# Substitutions in a nanobody against a MarR family regulator

The starting design is a nanobody (VHH) of 115 residues, modelled against a MarR family DNA-binding transcriptional regulator from Romboutsia.

Starting design: QLQLVESGGGLVQAGGSMRLSCAASRNVRFMSMGWHRQAPGKQRELVAKIVLDLPMYADSVKGRFTISRDNTKNTVYLQMNSLKVEDTAVYYCAALEFFEIKRYWGQGTQVTVSS

Target, possibly one domain of the full protein: MEFELVNRYKTEINKDFRKYAESVLKEYGFTVANLKYLFIIERNQGINLNEIATELNIDKAMVTRGIKKLVDLGYVNKNQDENDTRAYKLTLSDKGNQILNSLRGIFKEWFDKVTHDFSDEERTIYIKLMKKVYENRVYKS

Predicted starting complex, target first:
């Protein structure tokens, strides 16, 4: 049945990417949580610890420990808030921006590898069909 | 497969400098490349690694050693400055290929630091 075949392919492709991504993150010494913190800071310059905890719906103590690690590793800058000297604003360092760009490049390499034998026409059609499925998704949050 | 060949080792006086090279038999741009060392009677330990353009170092060599790579030559370098007697070891080049999660090793090159 076509759905069962599509579902099997999707499942195995997702497992392949996850395995690849996990091996890459391990070499950088990252957890998935570390990566989430970097992306949320990149998208929200000057975000504080409470805001990260709220957005990710996780305990502030966990965020505090994770951000401390990223500051110690030099990926995140922790600057005093001008309006509240006991609060801190978080930004990405140059090293933090560089590592996010590097991760995007390495993850794209996986995609390029698994699609290496696509023609230009096949690539265009594949992306178009994936977009249609995405736009028809049932849960759009 | 991938072959790694180290060169540049030898004898050097304490406080001196030495540069190791590791030539790879094919493109290693998207691999984690690194240097490990093994002193007599000790376990092999990580010295430095580089993933794309991000270097990482063992605490014992931080500030003294620099890892770099030249992807056009498929070569990884370890610049070792302010060498100490305790840096004496066989130095191995290593590569981690992410697609198969497979690690490759060179044959090693001896570095001897005399006082």
């Amino acid at each position: 049945m076509e759905f069962e075949l599509v579902n099997r392919y999707k499942t195995e492709i997702n497992k392949d990417f996850r395995k690849y991504a996990e091996s890459v993150l391990k070499e950088y010494g990252f957890t998935v949580a570390n990566l989430k913190y970097l992306f949320i800071i990149e998208r929200n310059q000057g975000i504080n610890l409470n805001e990260i905890a709220t957005e990710l719906n996780i305990d502030k103590a966990m965020v505090t420990r994770g951000i401390k690690k990223l500051v110690d590793l030099g990926y995140v800058n922790k600057n005093q808030d001008e309006n509240d000297t006991r609060a801190y604003k978080l930004t990405l360092s140059d090293k933090g921006n560089q590592i996010l760009n590097s991760l995007r490049g390495i993850f794209k390499e996986w995609f390029d590898k698994v699609t290496h034998d696509f023609s230009d026409e096949e690539r265009t059609i594949y992306i178009k069909l994936m977009k249609k499925v995405y736009e028809n998704r049932v849960y759009k949050s | 497969q991938l072959q790694l060949v180290e060169s540049g080792g030898g004898l050097v006086q304490a406080g001196g400098s030495m540069r190791l090279s590791c030539a790879a038999s094919r493109n290693v741009r998207f691999m984690s490349m690194g240097w490990h060392r093994q002193a007599p009677g000790k376990q092999r330990e990580l010295v430095a690694k580089i993933v794309l353009d991000l270097p990482m170092y063992a605490d014992s060599v931080k500030g003294r050693f620099t890892i770099s790579r030249d992807n056009t030559k498929n070569t990884v370098y370890l610049q070792m400055n302010s060498l100490k007697v305790e840096d004496t070891a066989v130095y191995y080049c290593a590569a981690l290929e992410f697609f198969e999660i497979k690690r490759y090793w060179g044959q090693g090159t001896q570095v001897t630091v005399s006082s």

Every structure and effect described here comes from a computed prediction of the interface, not from measurement. Numbering is sequential along each chain and follows no antibody scheme.

All three binding loops (CDRs) rest on a largely helical surface. The binder's Ser32, Lys49, Leu96 and Arg103 gather around target Glu27. In CDR2, Val51, Leu52 and Leu54 cover target Tyr28, Ile99, Ser102 and Ile106. In CDR3, Phe98 and Ile101 lie along the target helix that carries Tyr20 and Ser23, while Phe99 reaches target Tyr20, Glu109, Trp110 and Lys113. This is the first working design, and only a variant that improves on it takes its place.

## Round 1

Is Leu96Glu, in CDR3, predicted to compromise binding relative to the working design?

Result: Yes, severely. Leu96 rests against target Glu27, whereas the variant cannot be placed reliably on the target. Neighbouring negative charges may repel, though losing the nonpolar leucine could matter as much.

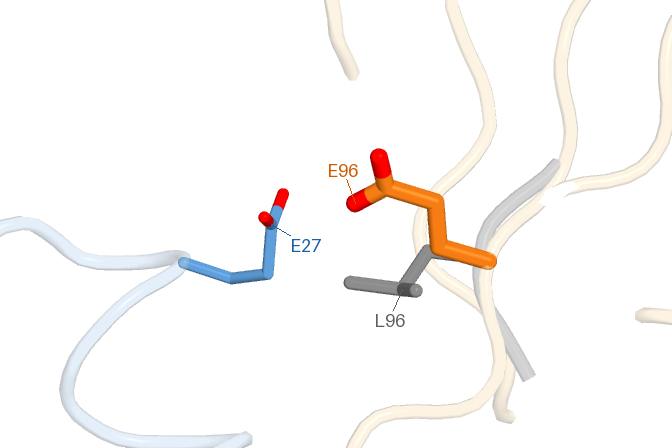
Leu96Glu laid onto the earlier design's pose beside target Glu27, with the old side chain gray, the new one orange and the target blue. Only one of the repeated predictions is pictured each time, with dashes for its possible hydrogen bonds; the text follows the consensus of the predictions, so the two can differ.

## Round 2

Should the Phe98Glu variant be expected to bind worse than the working design?

Result: Yes, far worse. This CDR3 ring lies across target Tyr20, Ser23, Val24 and Glu27, and with glutamate no dependable pose emerges. The substitution probably removes a broad nonpolar contact while bringing like charge toward Glu27.

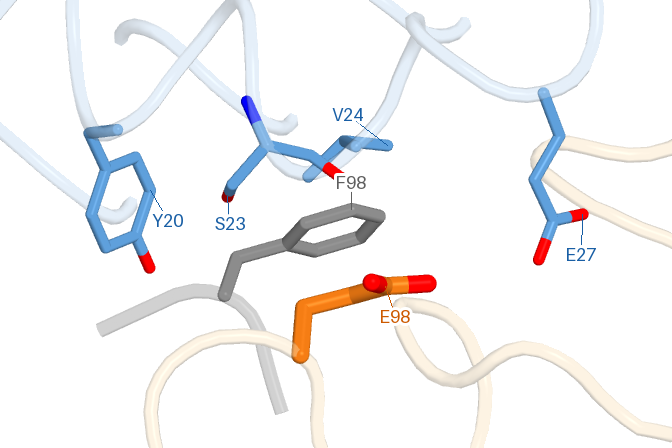
Phe98Glu with target Tyr20, Ser23, Val24 and Glu27.

## Round 3

Is Leu54Val, in CDR2, a favourable change for predicted binding?

Result: Yes, favourable. Leucine and valine both touch target Tyr28 and Ile99, so the site stays hydrophobic and the contacts do not explain the gain. Val54 joins the working design.

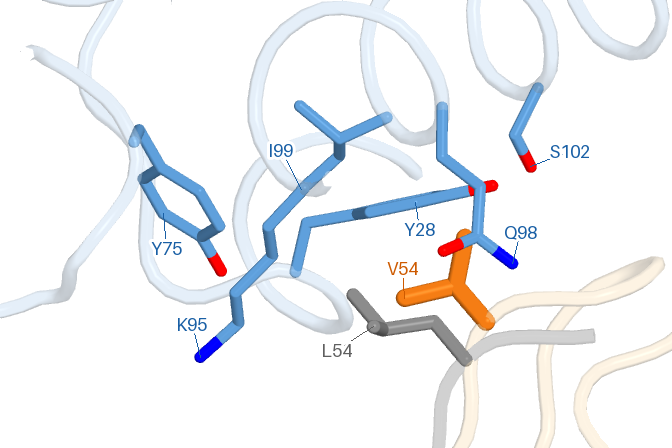
Leu54Val among target Tyr28, Gln98, Ile99 and Ser102.

## Round 4

Does Phe99Met, in CDR3, compromise modelled binding?

Result: No, it roughly matches the working design. Phe99 at this stage meets target Trp110, Lys113 and Val114, while methionine meets Tyr20, Glu109 and Lys113. The flexible nonpolar chain seems to trade one set of contacts for a comparable one. With no clear gain, Phe99 stays.

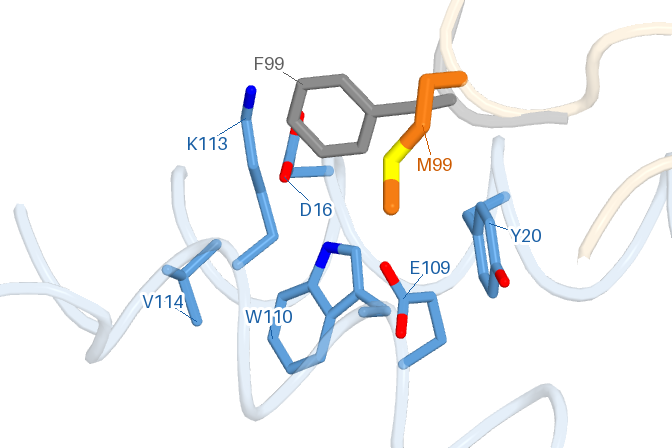
Phe99Met with target Tyr20, Glu109, Trp110, Lys113 and Val114.

## Round 5

Is the Leu96Arg variant expected to bind worse than the working design?

Result: Yes, much worse. Arginine might in principle pair with target Glu27, which Leu96 touches, yet the prediction settles on no clear arrangement. Since both charges fare badly here, the position probably needs leucine's fit and lack of charge.

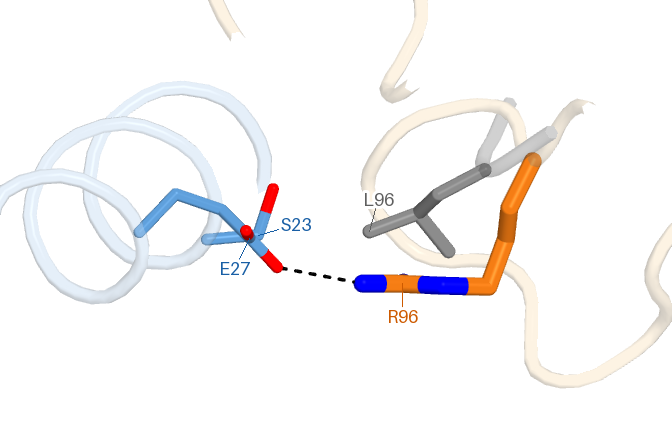
Leu96Arg near target Ser23 and Glu27.

## Round 6

Do the predictions favour Ser32Arg, in CDR1?

Result: No, it is strongly unfavourable. Ser32 sits against target Glu27 and hydrogen bonds to it, while the variant has no trustworthy pose. The binder's Lys49 and Arg103 already form salt bridges with that glutamate, so another long, positive side chain may overcrowd the site.

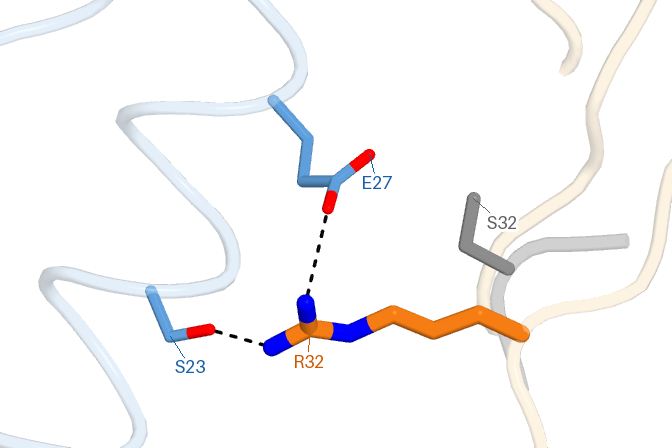
Ser32Arg near target Ser23 and Glu27.

## Round 7

Is Asp53Gly, in CDR2, predicted to weaken binding?

Result: Yes, it weakens it. Asp53 leans on target Gln98 and forms a backbone hydrogen bond with it. Glycine keeps the bond but loses the packing. That loss, or the extra flexibility glycine gives a loop, may account for the decline. Asp53 is retained.

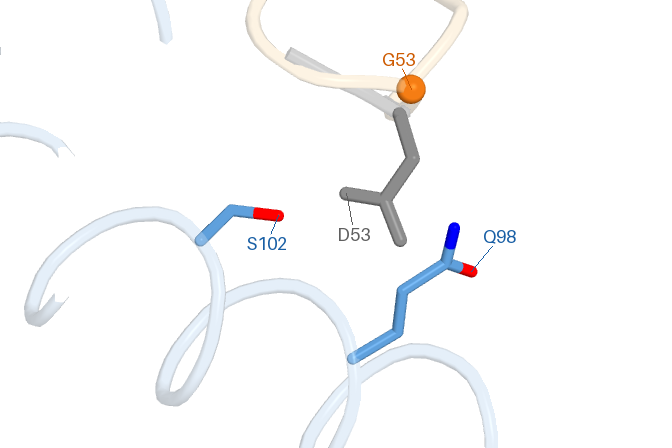
Asp53Gly with target Gln98 and Ser102.

## Round 8

Should we expect the Val51Ile variant to bind worse than the working design?

Result: No, it is predicted to bind better. In CDR2, Val51 touches only target Tyr28. Isoleucine keeps that contact, reaches target Glu27 and Ile106, and gains a backbone hydrogen bond to Ser102, although the binder's Val54 loses touch with Tyr28. The extra carbon plausibly fills spare room while preserving a branched, nonpolar shape. Ile51 is carried forward alongside Val54.

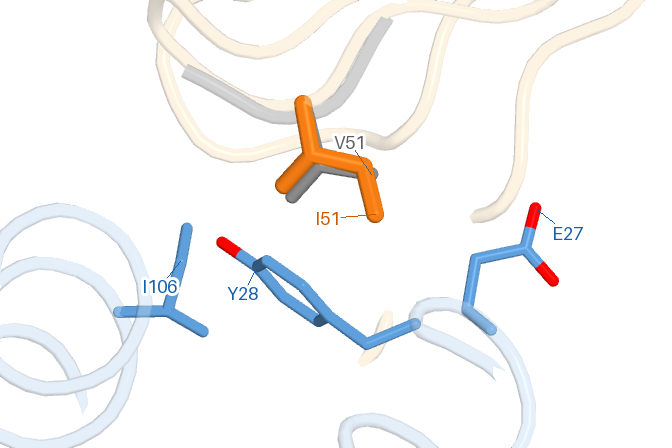
Val51Ile with target Glu27, Tyr28 and Ile106.

## Round 9

Taken together, are Arg29Lys, Val54Met and Glu97Asp favourable for computed binding?

Result: Yes, favourable. Position 29 in CDR1 and position 97 in CDR3 make no lasting contact with the target before or after. Val54 lies against target Gln98, Ile99 and Ser102, and the longer methionine adds Lys95. The binder's framework Lys62 also comes near Lys95, a potentially repulsive pairing.

Methionine's reach is a possible explanation, but none of these substitutions is tested alone, so none can take the credit. All three enter the working design.

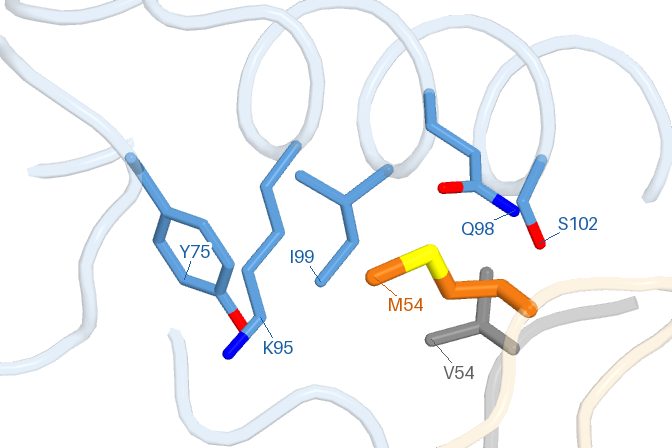
Val54Met with target Lys95, Gln98, Ile99 and Ser102.

## Round 10

Does Ile51Tyr compromise predicted binding relative to the working design?

Result: Yes, it does. The pose shifts, and position 51 gives up target Glu27, Ser102 and Ile106. Tyrosine instead hydrogen bonds to target Tyr20, lies against Val24 and Tyr28, and makes a backbone hydrogen bond with Tyr28.

Elsewhere, binder Ser32 leaves target Glu27 to bond with Tyr28, and binder Phe30 loses target Ile106. Binder Lys29 gains a salt bridge to target Glu109 but also approaches Lys108. The ring seems too large for the original fit, and the new bonds apparently do not compensate. Ile51 stays.

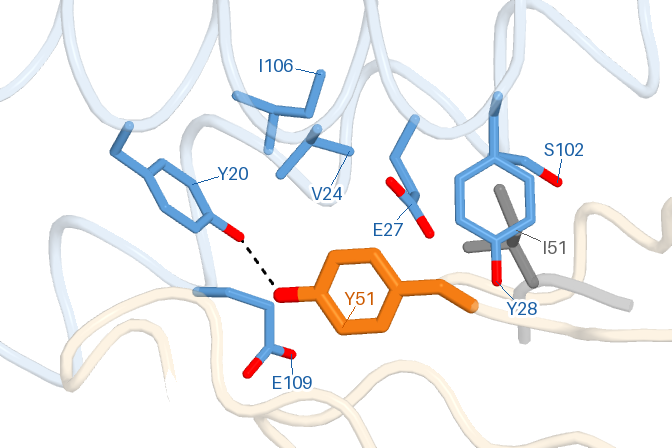
Ile51Tyr among target Tyr20, Val24, Glu27, Tyr28, Ser102 and Ile106.

## Round 11

Should Leu52Trp, in CDR2, give weaker modelled binding than the working design?

Result: Yes, far weaker. Both side chains touch target Ser102, Gly105 and Ile106, so these contacts alone do not explain the drop. Binder Met54 loses target Ser102, binder Met56 gains target Tyr28, and binder Lys62 moves away from target Lys95. The bulky indole may sit poorly against the helix and disturb the loop.

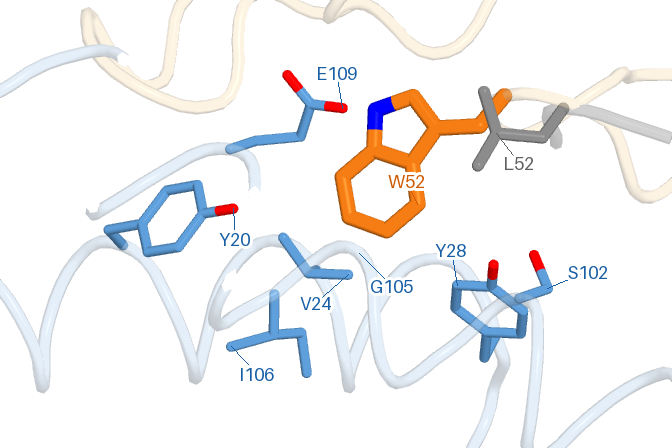
Leu52Trp with target Tyr28, Ser102, Gly105 and Ile106.

## Round 12

Is Phe98Val predicted to be a favourable change?

Result: No, it is highly unfavourable. Phe98 now spans target Tyr20, Ser23, Val24, Glu27 and Ile106, and with valine the binder's placement becomes uncertain. Valine is also nonpolar, which suggests that the site needs the ring's size or flat shape as well as its hydrophobicity.

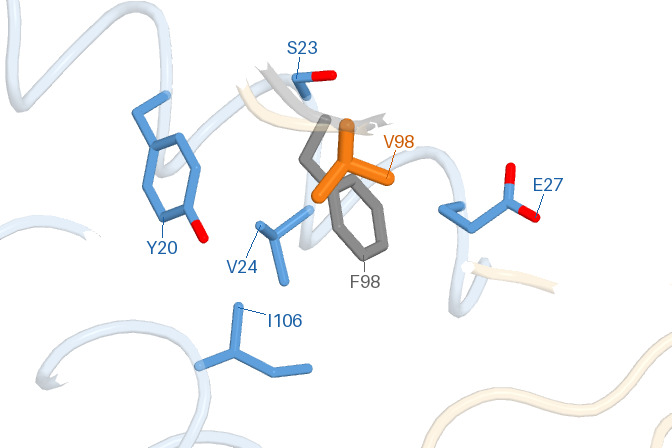
Phe98Val with target Tyr20, Ser23, Val24, Glu27 and Ile106.

## Round 13

Does Ile51Arg impair computed binding?

Result: Yes, greatly. Ile51 fits against target Glu27, Tyr28 and Ile106, but arginine yields no convincing complex. Despite the nearby glutamate, a long charged chain probably suits this partly nonpolar space badly. As with tyrosine, size may be part of the problem.

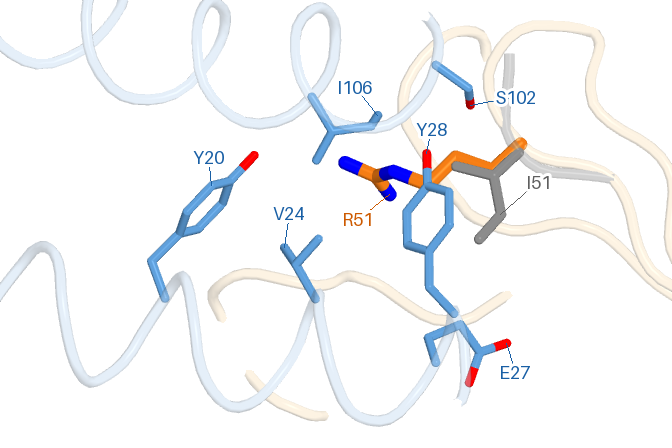
Ile51Arg laid onto the earlier design's pose, near target Glu27, Tyr28, Ser102 and Ile106.

## Round 14

Is a variant combining Phe98Ser, Glu100Ser and Ile101Leu in CDR3 expected to bind worse than the working design?

Result: Yes, far worse. Beforehand, Phe98 covers the patch around target Val24, Ile101 touches target Lys19 and Ser23, and Glu100 has no consistent partner on the target. Afterwards, no reliable pose is found. The other variants at position 98 make the lost ring a likely cause, but the three effects cannot be separated.

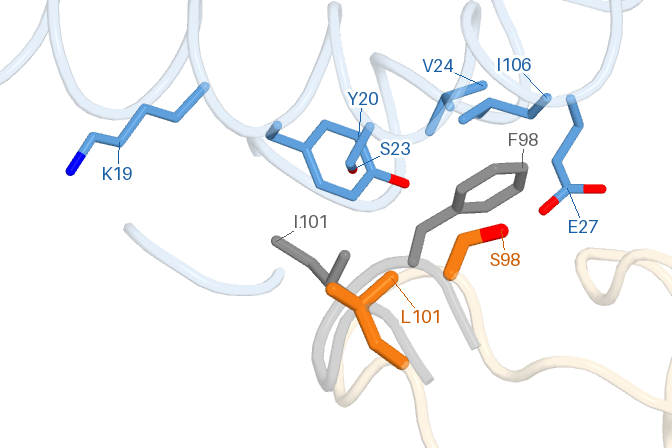
Phe98Ser and Ile101Leu with target Lys19, Tyr20, Ser23, Val24, Glu27 and Ile106.

## Round 15

Does Phe98Thr help predicted binding?

Result: No, it does considerable harm. The ring's contacts, from target Tyr20 across to Ile106, give way to a complex too uncertain to interpret. Threonine resembles valine in shape but carries a hydroxyl, and it presumably leaves the same surface uncovered.

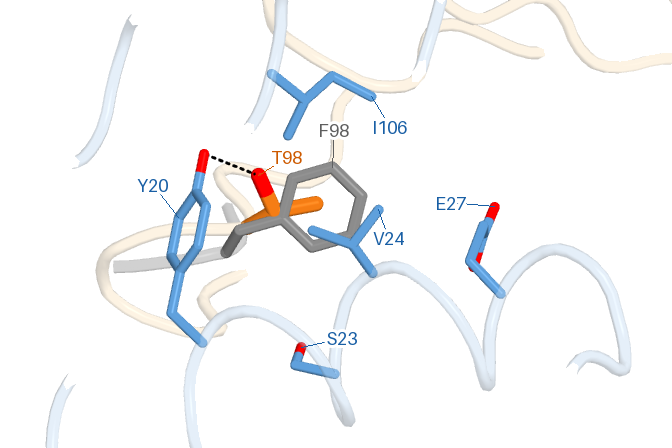
Phe98Thr with target Tyr20, Ser23, Val24, Glu27 and Ile106.

## Round 16

Is Leu52Lys predicted to compromise binding relative to the working design?

Result: Yes, it compromises it. Leucine touches target Ser102, Gly105 and Ile106, while lysine keeps only Gly105. Binder Phe30 also loses Ile106, though binder Met56 gains target Tyr28. A slender, charged chain probably covers this patch less well than a branched, nonpolar one. Leu52 remains.

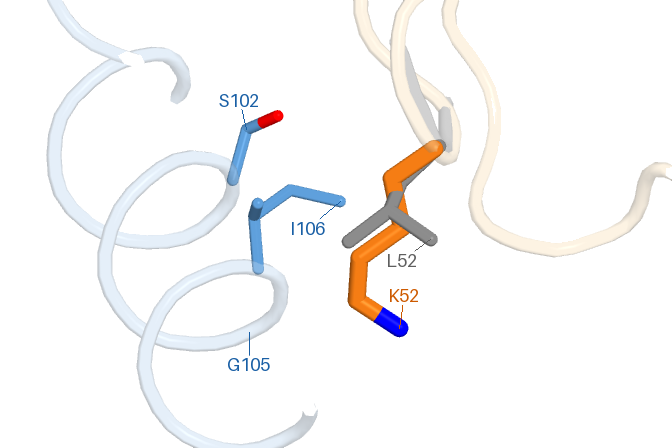
Leu52Lys with target Ser102, Gly105 and Ile106.

## Round 17

Should we expect Ile51Val, Met54Ile and Phe98Ser together to give worse binding than the working design?

Result: Yes, much worse. Ile51 and Met54 cover target residues including Tyr28, Ile99 and Ile106, and Phe98 lies over target Val24. The variant cannot be positioned with any certainty. Valine has already trailed isoleucine at position 51, and every earlier loss of Phe98 goes badly, so both may contribute. The effect of Met54Ile alone is unknown, and none of the three is kept.

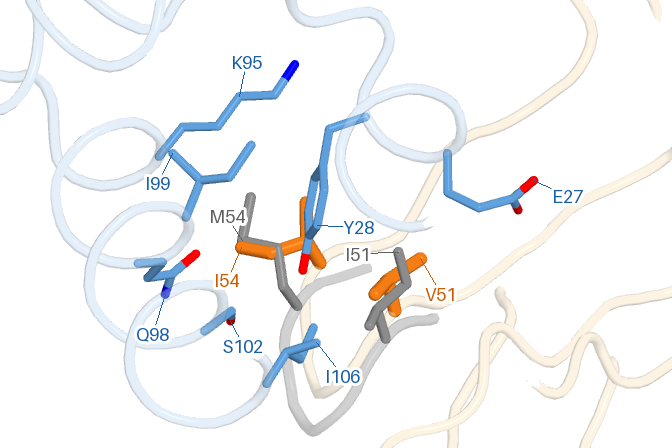
Met54Ile and Ile51Val among target Glu27, Tyr28, Lys95, Gln98, Ile99, Ser102 and Ile106.

## The final design

The best design overall is the one from round 9, predicted to bind far better than the start and modelled with a confident interface. Relative to the start, it carries Arg29Lys, Val51Ile, Leu54Met (by way of valine) and Glu97Asp.

Final design: QLQLVESGGGLVQAGGSMRLSCAASRNVKFMSMGWHRQAPGKQRELVAKIILDMPMYADSVKGRFTISRDNTKNTVYLQMNSLKVEDTAVYYCAALDFFEIKRYWGQGTQVTVSS

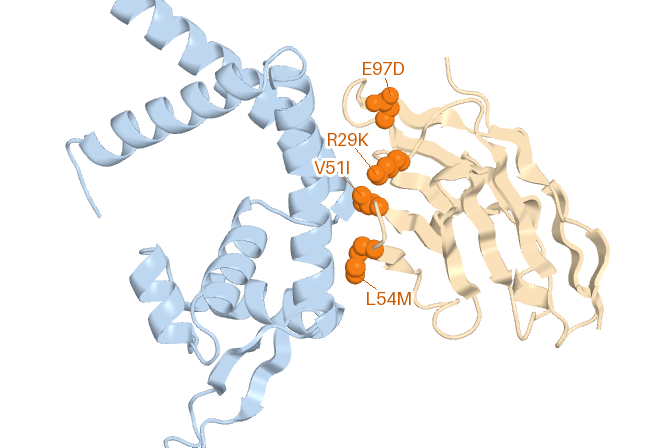
The whole final complex, with the target pale blue, the binder pale orange and the side chains that differ from the start as orange spheres.

## What this target wants from a binder

The predictions favour close nonpolar packing around a polar centre at target Glu27. That glutamate takes a hydrogen bond from the binder's small Ser32 and salt bridges from Lys49 and Arg103, with uncharged Leu96 alongside.

In CDR3, they favour phenylalanine at position 98, spanning target Tyr20, Val24 and Ile106. Position 99 is more tolerant, accepting methionine about as well as phenylalanine. In CDR2, they favour medium-sized aliphatic side chains, Ile51 and Leu52, against target Ile106, and aspartate over glycine at position 53. Met54 lies against the target helix from Lys95 to Ser102, though its support comes only from a combined change. The binder's Phe30, Lys49, Ile101 and Arg103 also contact the target but are never varied alone, so their preferences remain open.

The changes predicted to harm binding are small or acidic replacements at binder position 98, either charge at 96, arginine at 32, and large aromatic or positive side chains at 51 and 52. In particular, being near target Glu27 is not reason enough to add arginine: at positions 32, 51 and 96 alike, the predictions strongly favour the smaller, uncharged residue.